The target was a putative lipoprotein from Enterobacteriaceae.

Target sequence: MKPVFDQAFTKVVTTPADALQPLIPAAQTFTQQLVMVGDYIAQQGTQVSFVANGIQFPTSQQASEYNKLIAPLPAQHQAFNQAWTTAVTATQ

Starting antibody Fv, with each chain numbered sequentially: VH: QVQLVESGGNVVQPGRSLRLSCTASGFTFSDNHMHWVRQAPDKGLEWVAIIFSSSGRKFYADSVKGRFTISRDNSKDTLYLQMNSLRAEDTAVYYCAKESVGSDAFGYIDVWGQGTTVTVSS VL: DIQMTQSPSTLSASVGDRVTITCRASQSIYNYLAWYQQKPGKAPKLLIYKASTLQSGVPSRFSGSGSGTEFTLTISGLQPDDFATYYCQQSFYLPTFGQGTKVEIK

In silico complex, binder last:
Amino acid sequence: MKPVFDQAFTKVVTTPADALQPLIPAAQTFTQQLVMVGDYIAQQGTQVSFVANGIQFPTSQQASEYNKLIAPLPAQHQAFNQAWTTAVTATQ
Amino acid sequence: QVQLVESGGNVVQPGRSLRLSCTASGFTFSDNHMHWVRQAPDKGLEWVAIIFSSSGRKFYADSVKGRFTISRDNSKDTLYLQMNSLRAEDTAVYYCAKESVGSDAFGYIDVWGQGTTVTVSS
Amino acid sequence: DIQMTQSPSTLSASVGDRVTITCRASQSIYNYLAWYQQKPGKAPKLLIYKASTLQSGVPSRFSGSGSGTEFTLTISGLQPDDFATYYCQQSFYLPTFGQGTKVEIK
Repeated sequence: MKPVFDQAFTKVVTTPADALQPLIPAAQTFTQQLVMVGDYIAQQGTQVSFVANGIQFPTSQQASEYNKLIAPLPAQHQAFNQAWTTAVTATQ
Repeated sequence: QVQLVESGGNVVQPGRSLRLSCTASGFTFSDNHMHWVRQAPDKGLEWVAIIFSSSGRKFYADSVKGRFTISRDNSKDTLYLQMNSLRAEDTAVYYCAKESVGSDAFGYIDVWGQGTTVTVSS
Repeated sequence: DIQMTQSPSTLSASVGDRVTITCRASQSIYNYLAWYQQKPGKAPKLLIYKASTLQSGVPSRFSGSGSGTEFTLTISGLQPDDFATYYCQQSFYLPTFGQGTKVEIK
């Protein structure tokens, strides 16, 4: 009784979850990077200026550090989108 | 010549604290993000922490977060690692590491120190 | 964390051989990958960064390729100085290393 139910339950529940497993790490990487960027801006406090073309910092080294945290975001966003597309395709 | 020299490695009991130092020379220390990387006996490399050159922003591996603190003194060209609540699994050679200039993201390490050995044993 | 898995763990080879070491990432890291060489009792040395860019002073028999989740380090014409342990490292997120590949004399 239990083994047959467990097998049927596993097939229905775990197949979509298996397709989602690569998606979760990609989402965590991207969102955690966004938090790092936000925390950087917040810790600079009143030193930051928001202008038409983005964010200005008082020193070139602060701008460089910010750009370092920003640099992987486009690729991380694309990795998340690719994992999402794969997961959606696998659940169809 | 670009050089990193670690010091402060010792034999300590679990639960104790230890502070490592790394003196830099041959480059502008204040322009460079700095890392600690460790290697347990007969094991692979494990990244430990980074500190940014200007802002002093710090990031840690999960295995040490909350116990270790990376810091720097740019006026002395010195990097530090404060290690609290030491465990047996913290036993390793600890390398001071310089990130390459012009790296994007969390970077690549182009200069390593010789290492300093930390042994945590009962 | 992004898991980095190297294969093989150990590789036996002769001088003059072409050897290939593989590194796999648990998620796409695009080209944010470096290769390091380490000899016993010595600190690691950077060989390759951005997956395929050779570090200054590294012999041209070393090459790297790959993107996304699969990467290779190739040594064409293995020399006695090349018997060492090799590590891959991603910098797409907080750094992580592969477990290493030891290249030994056959």

All structures and binding changes here were computed and scored by a structure prediction model, and none was measured in the lab.

## Round 1

Let's begin with heavy-chain S53D + light-chain F92N, which gave a large predicted loss. In the starting design, S53 in CDR-H2 made a backbone hydrogen bond to target E65, and F92 in CDR-L3 lay against target A75 and Q76. The variant could not be placed reliably, so we can only infer the cause. Aspartate may have repelled the nearby glutamate, or asparagine may have been too small and polar to replace the ring. The starting design remained the current lead.

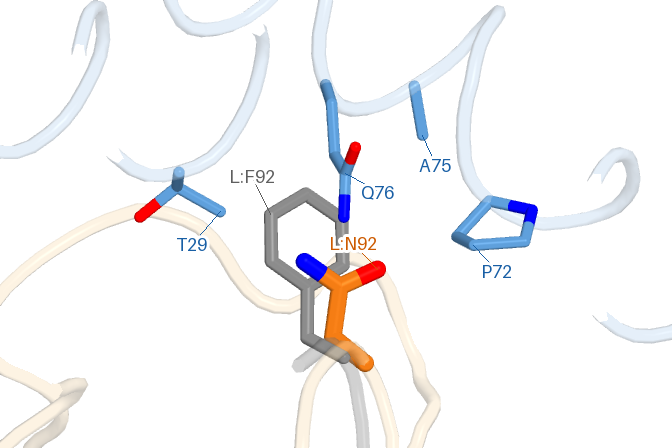
Light-chain F92N is overlaid on the earlier design's pose near target T29, P72, A75 and Q76, with the old side chain gray, the new one orange and the target's residues blue. These views use one predicted model apiece and draw its polar contacts as dashes; the text counts only contacts that most of the models share.

## Round 2

Heavy-chain R57L + light-chain Y30E came out about level by the score and was not kept. In CDR-H2, leucine rested on target Y40 and Q43 as arginine had, suggesting that this contact needed no positive charge. In CDR-L1, tyrosine had leaned on target A75 and hydrogen-bonded to Q78, whereas glutamate only grazed A75. Some CDR-H3 packing went too, but heavy-chain F52 reached target Y40, perhaps compensating.

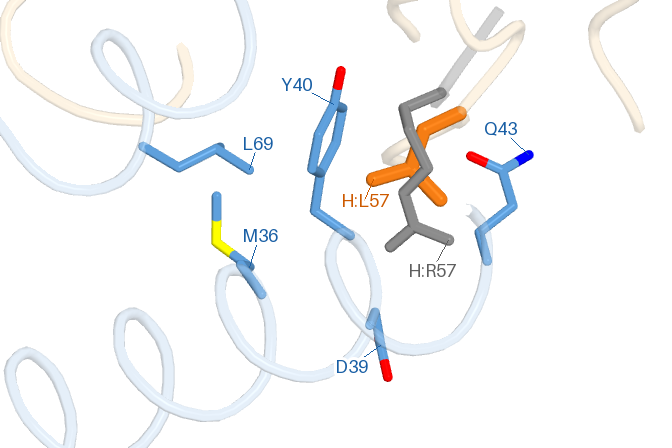
Heavy-chain R57L is shown with target M36, D39, Y40, Q43 and L69.

## Round 3

Heavy-chain F52N + light-chain Y32V was far inferior by the score. The F52 ring in CDR-H2 had covered target E65, K68 and L69, while Y32 in CDR-L1 only brushed target A71 and P72. No trustworthy complex emerged. Asparagine would be a poor substitute for a ring lying across the hydrocarbon parts of those side chains, although the valine may also have contributed.

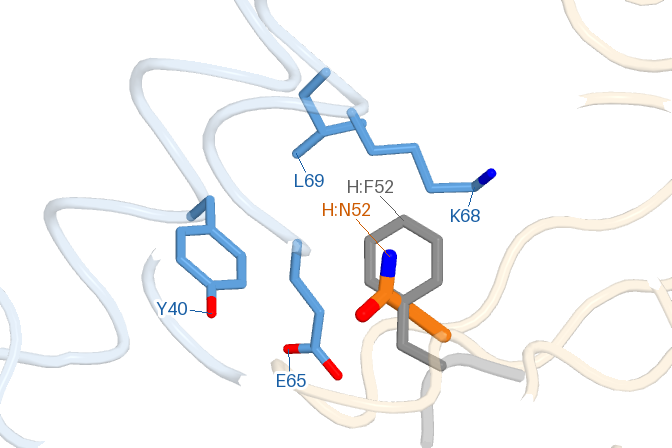
Heavy-chain F52N is overlaid on the earlier pose beside target Y40, E65, K68 and L69.

## Round 4

Next came heavy-chain S53N, a predicted gain that became the current lead. Serine's backbone hydrogen bond to target E65 gave way to a glancing contact from asparagine, which hardly explains the result. Elsewhere, light-chain Y32 settled onto target P72, so the benefit may have come from a small shift in how the antibody sat.

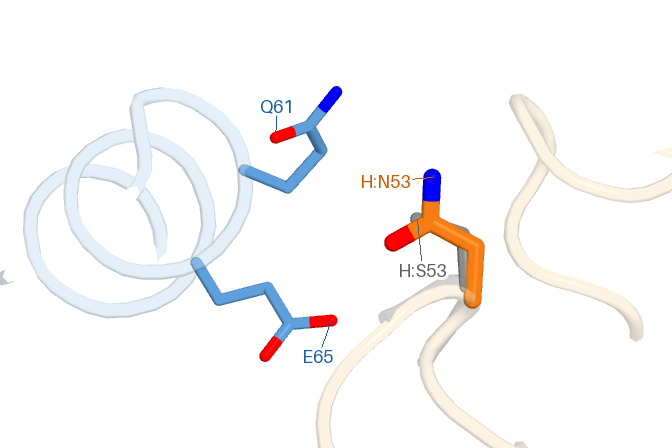
Heavy-chain S53N appears with target Q61 and E65.

## Round 5

Heavy-chain A105Y, in CDR-H3, was computed to be strongly unfavorable. Alanine had sat against target P72, with backbone hydrogen bonding to K68. Tyrosine kept part of that bonding, lay against target A71 and P72, and hydrogen-bonded to the A71 backbone. However, the backbone-to-backbone bond with K68 disappeared, and light-chain Y32 came off P72. In this setting, fitting the larger ring may have cost more than it returned.

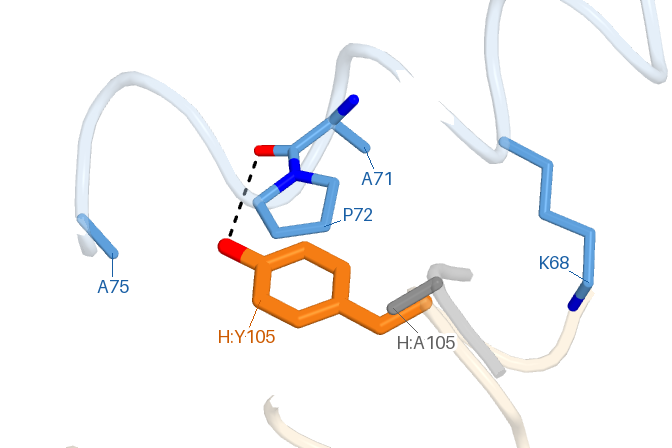
Heavy-chain A105Y is drawn among target K68, A71, P72 and A75.

## Round 6

Heavy-chain N53D + light-chain F92Y brought a large predicted loss. N53 had just reached target E65, while F92 had lain against target T29, A75 and Q76, with a backbone hydrogen bond to Q76. The variant's placement was too uncertain to read. Both variants with aspartate at 53 had now fared badly, consistent with repulsion from E65. But both also changed light-chain F92, so we cannot separate the causes.

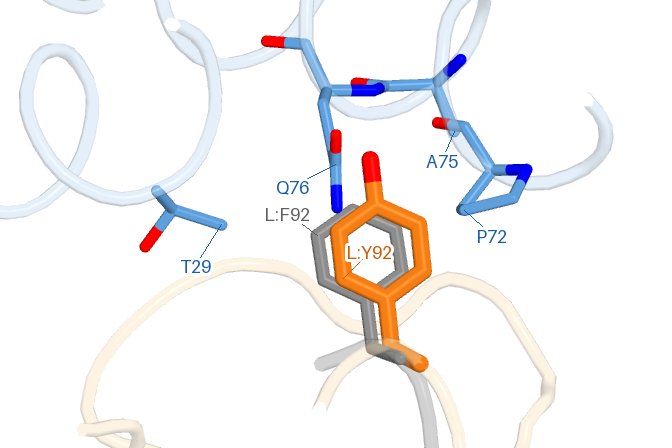
Light-chain F92Y is superimposed on the earlier pose with target T29, P72, A75 and Q76.

## Round 7

By the score, heavy-chain F52Y was far inferior to the current lead. Phenylalanine had nestled against target E65, K68 and L69, and with tyrosine no dependable binding arrangement was found. The only difference was a hydroxyl, which suggests that this site lacked either the room or a hydrogen-bond partner for it.

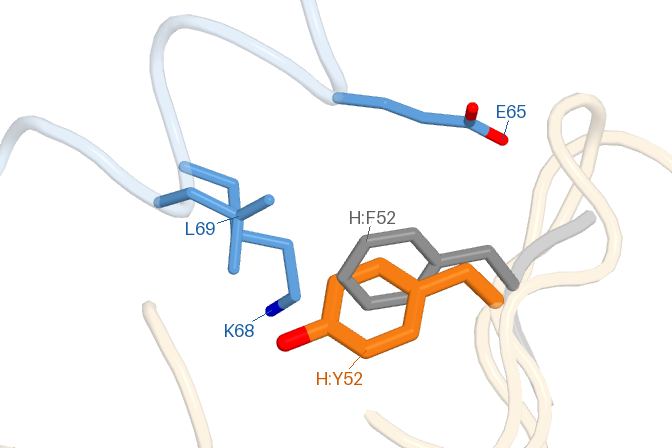
Heavy-chain F52Y is laid over the earlier pose near target E65, K68 and L69.

## Round 8

Heavy-chain A105Y + light-chain Y93F was computed to be favorable, and both mutations joined heavy-chain S53N in the current lead. This time Y105 lay along target N67, K68 and A71, leaving alanine's contact with P72. In CDR-L3, F93 kept tyrosine's contacts with target T29, Q32 and M36, but not its hydrogen bond to Q32. Heavy-chain G56 gained backbone hydrogen bonds to target Q43 and E65, and heavy-chain R57 bonded to the backbone of target D39.

Recall that A105Y alone was a large predicted loss on the same background. Removing the light-chain hydroxyl reversed that outcome, perhaps by letting the antibody settle differently. Y93F was never tried without A105Y.

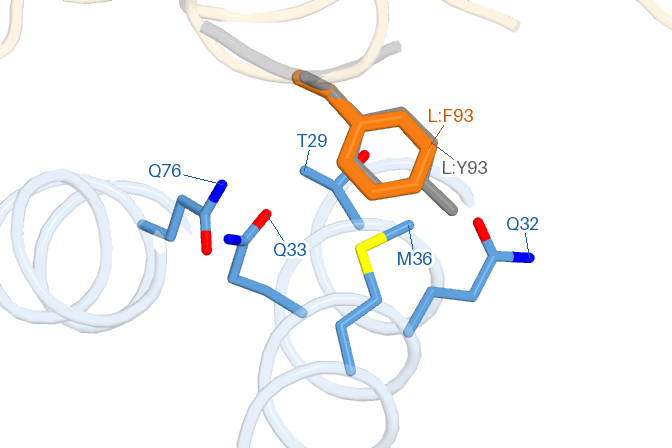
Light-chain Y93F is shown with target T29, Q32, Q33, M36 and Q76.

## Round 9

Heavy-chain F52Y, now made on the updated lead, again gave a large predicted loss. Phenylalanine had still covered target E65, K68 and L69, and the tyrosine variant again could not be positioned with confidence. Seeing this in two backgrounds strengthened the inference that the hydroxyl did not suit the site.

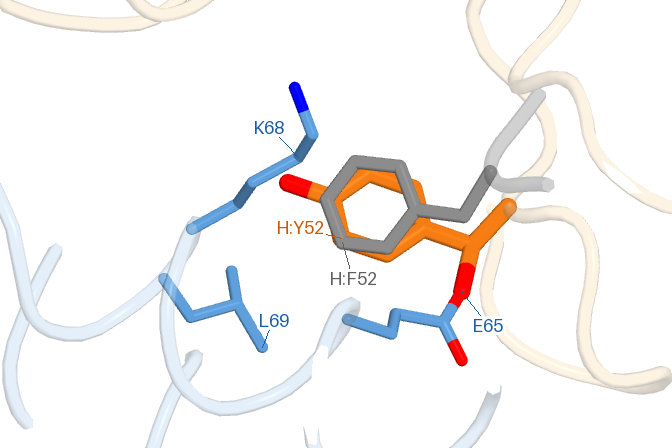
Heavy-chain F52Y appears beside target E65, K68 and L69.

## Round 10

Heavy-chain G56N + R57L, in CDR-H2, was far inferior by the score. Asparagine kept glycine's backbone hydrogen bond to target Q43 but lost the one to E65. Leucine lay against target Y40 and L69, without arginine's hydrogen bonds to Q43 and the D39 backbone. Heavy-chain S55 also lost its backbone bond to E65. R57L had been part of a neutral pair in round 2, so either replacing the flexible glycine hurt, or arginine may have mattered more in this lead.

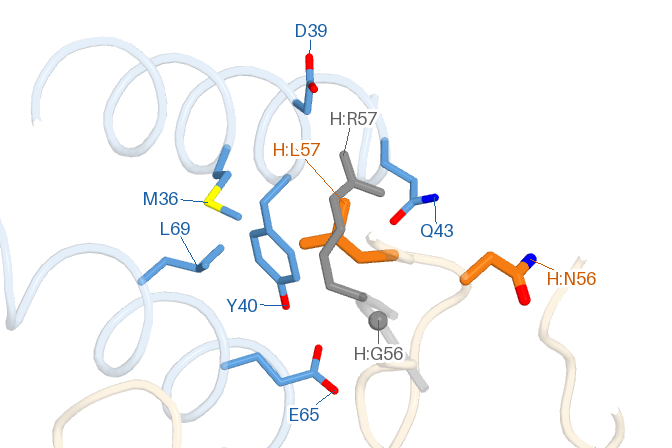
Heavy-chain G56N + R57L is drawn with target M36, D39, Y40, Q43, E65 and L69.

## Round 11

Light-chain Q27V, in CDR-L1, was computed to be highly unfavorable. Glutamine had rested on target P25 and hydrogen-bonded to T29. Valine touched P25 and A26, but its short, nonpolar side chain could not make that bond. Heavy-chain CDR-H2 contacts also rearranged, with G56 losing its bonds to target Q43 and E65. The glutamine may therefore have helped orient the whole antibody.

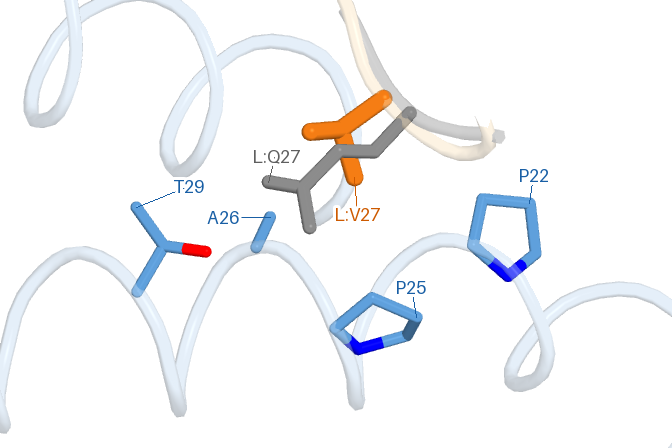
Light-chain Q27V is shown near target P22, P25, A26 and T29.

## Round 12

With heavy-chain H33Q + light-chain F93Y, the result was a large predicted loss. H33 in CDR-H1 had pressed against target E65 and K68, and F93 against target T29, Q32 and M36. The new complex was too uncertain to interpret. Restoring Y93 recreated its pairing with heavy-chain Y105 from round 5, which might be explanation enough, so the cost of losing histidine remained unknown.

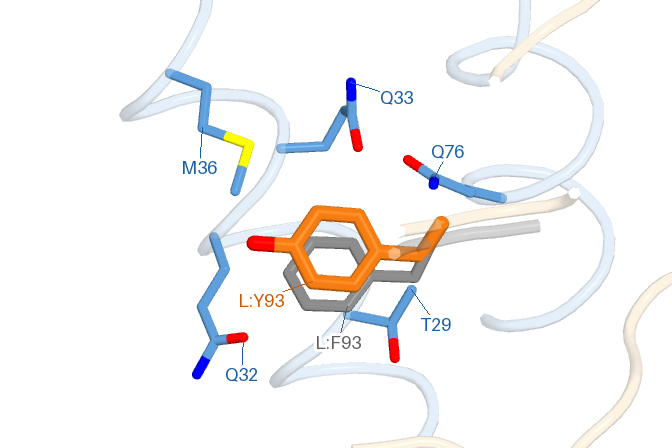
Light-chain F93Y is overlaid on the earlier pose with target T29, Q32, Q33, M36 and Q76.

## Round 13

Heavy-chain Y105F + G107R scored as far inferior. In CDR-H3, Y105 had covered target N67, K68 and A71, while G107 only skimmed K68. No reliable placement emerged for the variant. A bulky, positive arginine beside that lysine is a plausible cause, although the missing tyrosine hydroxyl could also have mattered.

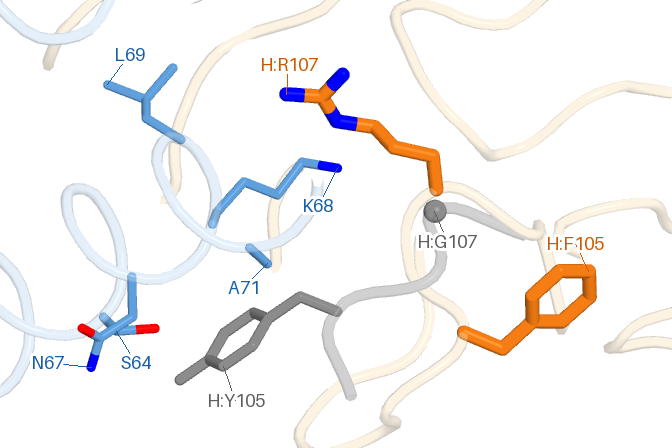
Heavy-chain Y105F + G107R is superimposed on the earlier pose near target S64, N67, K68, L69 and A71.

## Round 14

Heavy-chain N53G + G56R was computed to be very unfavorable. N53 had lightly touched target Q61, S64 and E65, and glycine there only brushed E65. At 56, arginine lost glycine's backbone hydrogen bonds to target Q43 and E65 and found no lasting contact. Heavy-chain R57 traded its hydrogen bonds for a salt bridge to target D39. As in round 10, the loop may have needed glycine at 56, though neither round changed it alone.

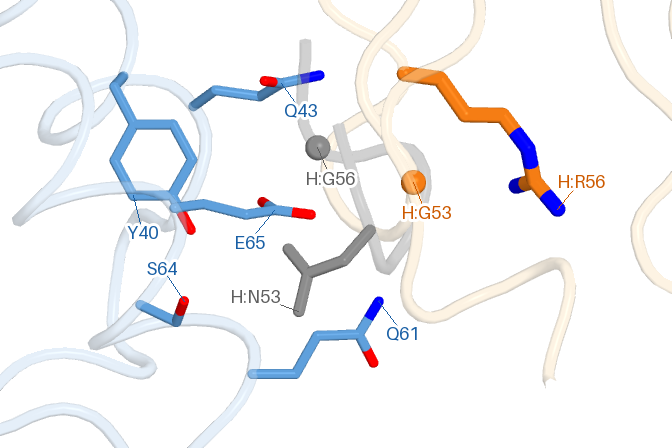
Heavy-chain N53G + G56R appears with target Y40, Q43, Q61, S64 and E65.

## Round 15

Heavy-chain Y105L produced a large predicted loss. Where tyrosine had spread over target N67, K68 and A71, leucine scarcely reached K68. Hydrogen bonds from heavy-chain G56 and R57 disappeared as well. In this lead, a broad, flat ring apparently suited the helix surface better than a branched side chain.

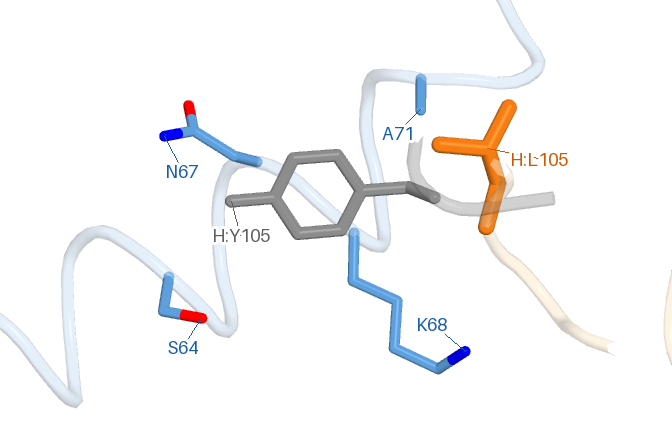
Heavy-chain Y105L is drawn beside target S64, N67, K68 and A71.

## Round 16

Heavy-chain I50E + light-chain P95Y was superior by the score and became the current lead. I50 in CDR-H2 had hardly touched target K68, and P95 in CDR-L3 had made no consistent contact. Now glutamate formed a salt bridge with K68, and tyrosine hydrogen-bonded to it. Together with heavy-chain E99, they surrounded the lysine's positive charge with polar partners. That probably explains the predicted gain, but neither mutation was tested alone, and CDR-H2 shifted too, with G56 giving up its hydrogen bonds.

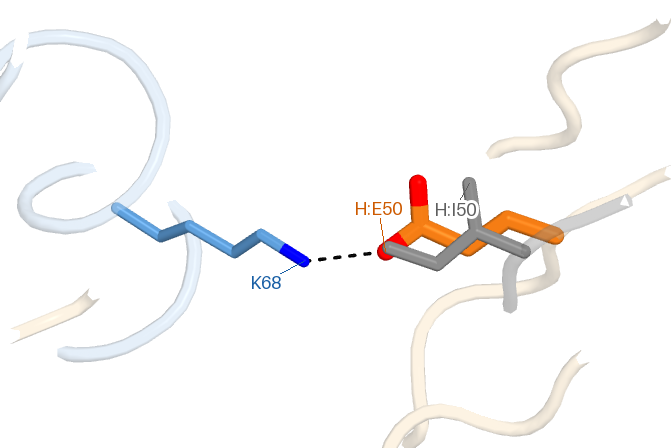
Heavy-chain I50E is shown with target K68.

## Round 17

Heavy-chain F52H + S55L was inferior by the score and was not kept. Histidine preserved phenylalanine's contacts with target E65, K68 and L69 and added a hydrogen bond to E65. Leucine stayed against target Y40 but lost serine's hydrogen bonds to Q43 and E65, and heavy-chain S54 lost its backbone bond to E65. Those losses may have outweighed the new bond, though histidine's greater polarity could also have carried a cost.

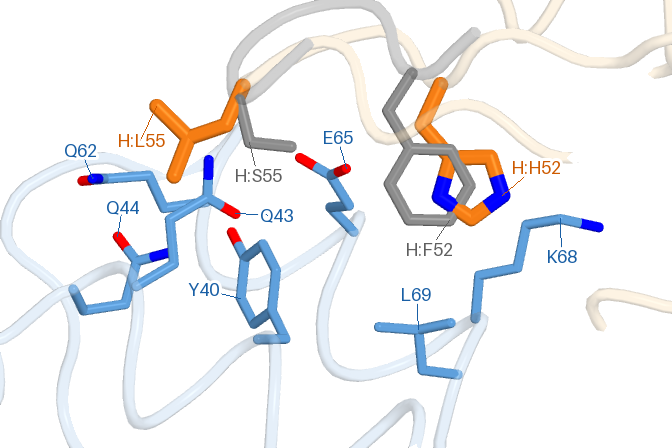
Heavy-chain F52H + S55L appears with target Y40, Q43, Q44, Q62, E65, K68 and L69.

## The final design

The best design came from round 16 and was far superior to the start by the score, with a confidently predicted interface. It carried heavy-chain I50E + S53N + A105Y and light-chain Y93F + P95Y.

Final sequence: VH: QVQLVESGGNVVQPGRSLRLSCTASGFTFSDNHMHWVRQAPDKGLEWVAEIFNSSGRKFYADSVKGRFTISRDNSKDTLYLQMNSLRAEDTAVYYCAKESVGSDYFGYIDVWGQGTTVTVSS VL: DIQMTQSPSTLSASVGDRVTITCRASQSIYNYLAWYQQKPGKAPKLLIYKASTLQSGVPSRFSGSGSGTEFTLTISGLQPDDFATYYCQQSFFLYTFGQGTKVEIK

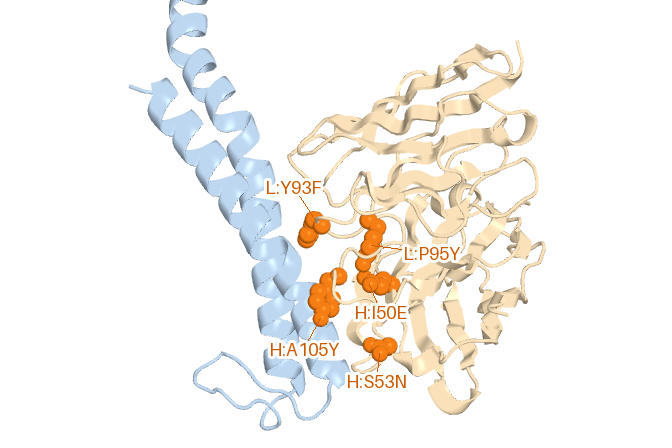
The whole final complex is shown with the target pale blue, the binder pale orange and the side chains that differ from the start as orange spheres.

So what did this target want from a binder? The predictions favored acidic and hydrogen-bonding partners around target K68: heavy-chain E50 and E99, with light-chain Y95. They favored rings along the same helix, supplied by heavy-chain H33, F52 and Y105, the last only when paired with light-chain F93. On the light chain, F92 and F93 provided nonpolar rings against target T29, Q32, M36, A75 and Q76, while Q27 offered a polar link to T29. In heavy-chain CDR-H2, the preferred pattern was small serines at 54 and 55 bonding to target E65, glycine at 56, and arginine at 57 pairing with target D39.

The predictions most clearly disfavored tyrosine at heavy-chain 52, leucine at heavy-chain 105 and valine at light-chain 27. On the weaker evidence of paired mutations, they also argued against aspartate at heavy-chain 53, larger residues in place of heavy-chain G56 or G107, and replacing light-chain F92.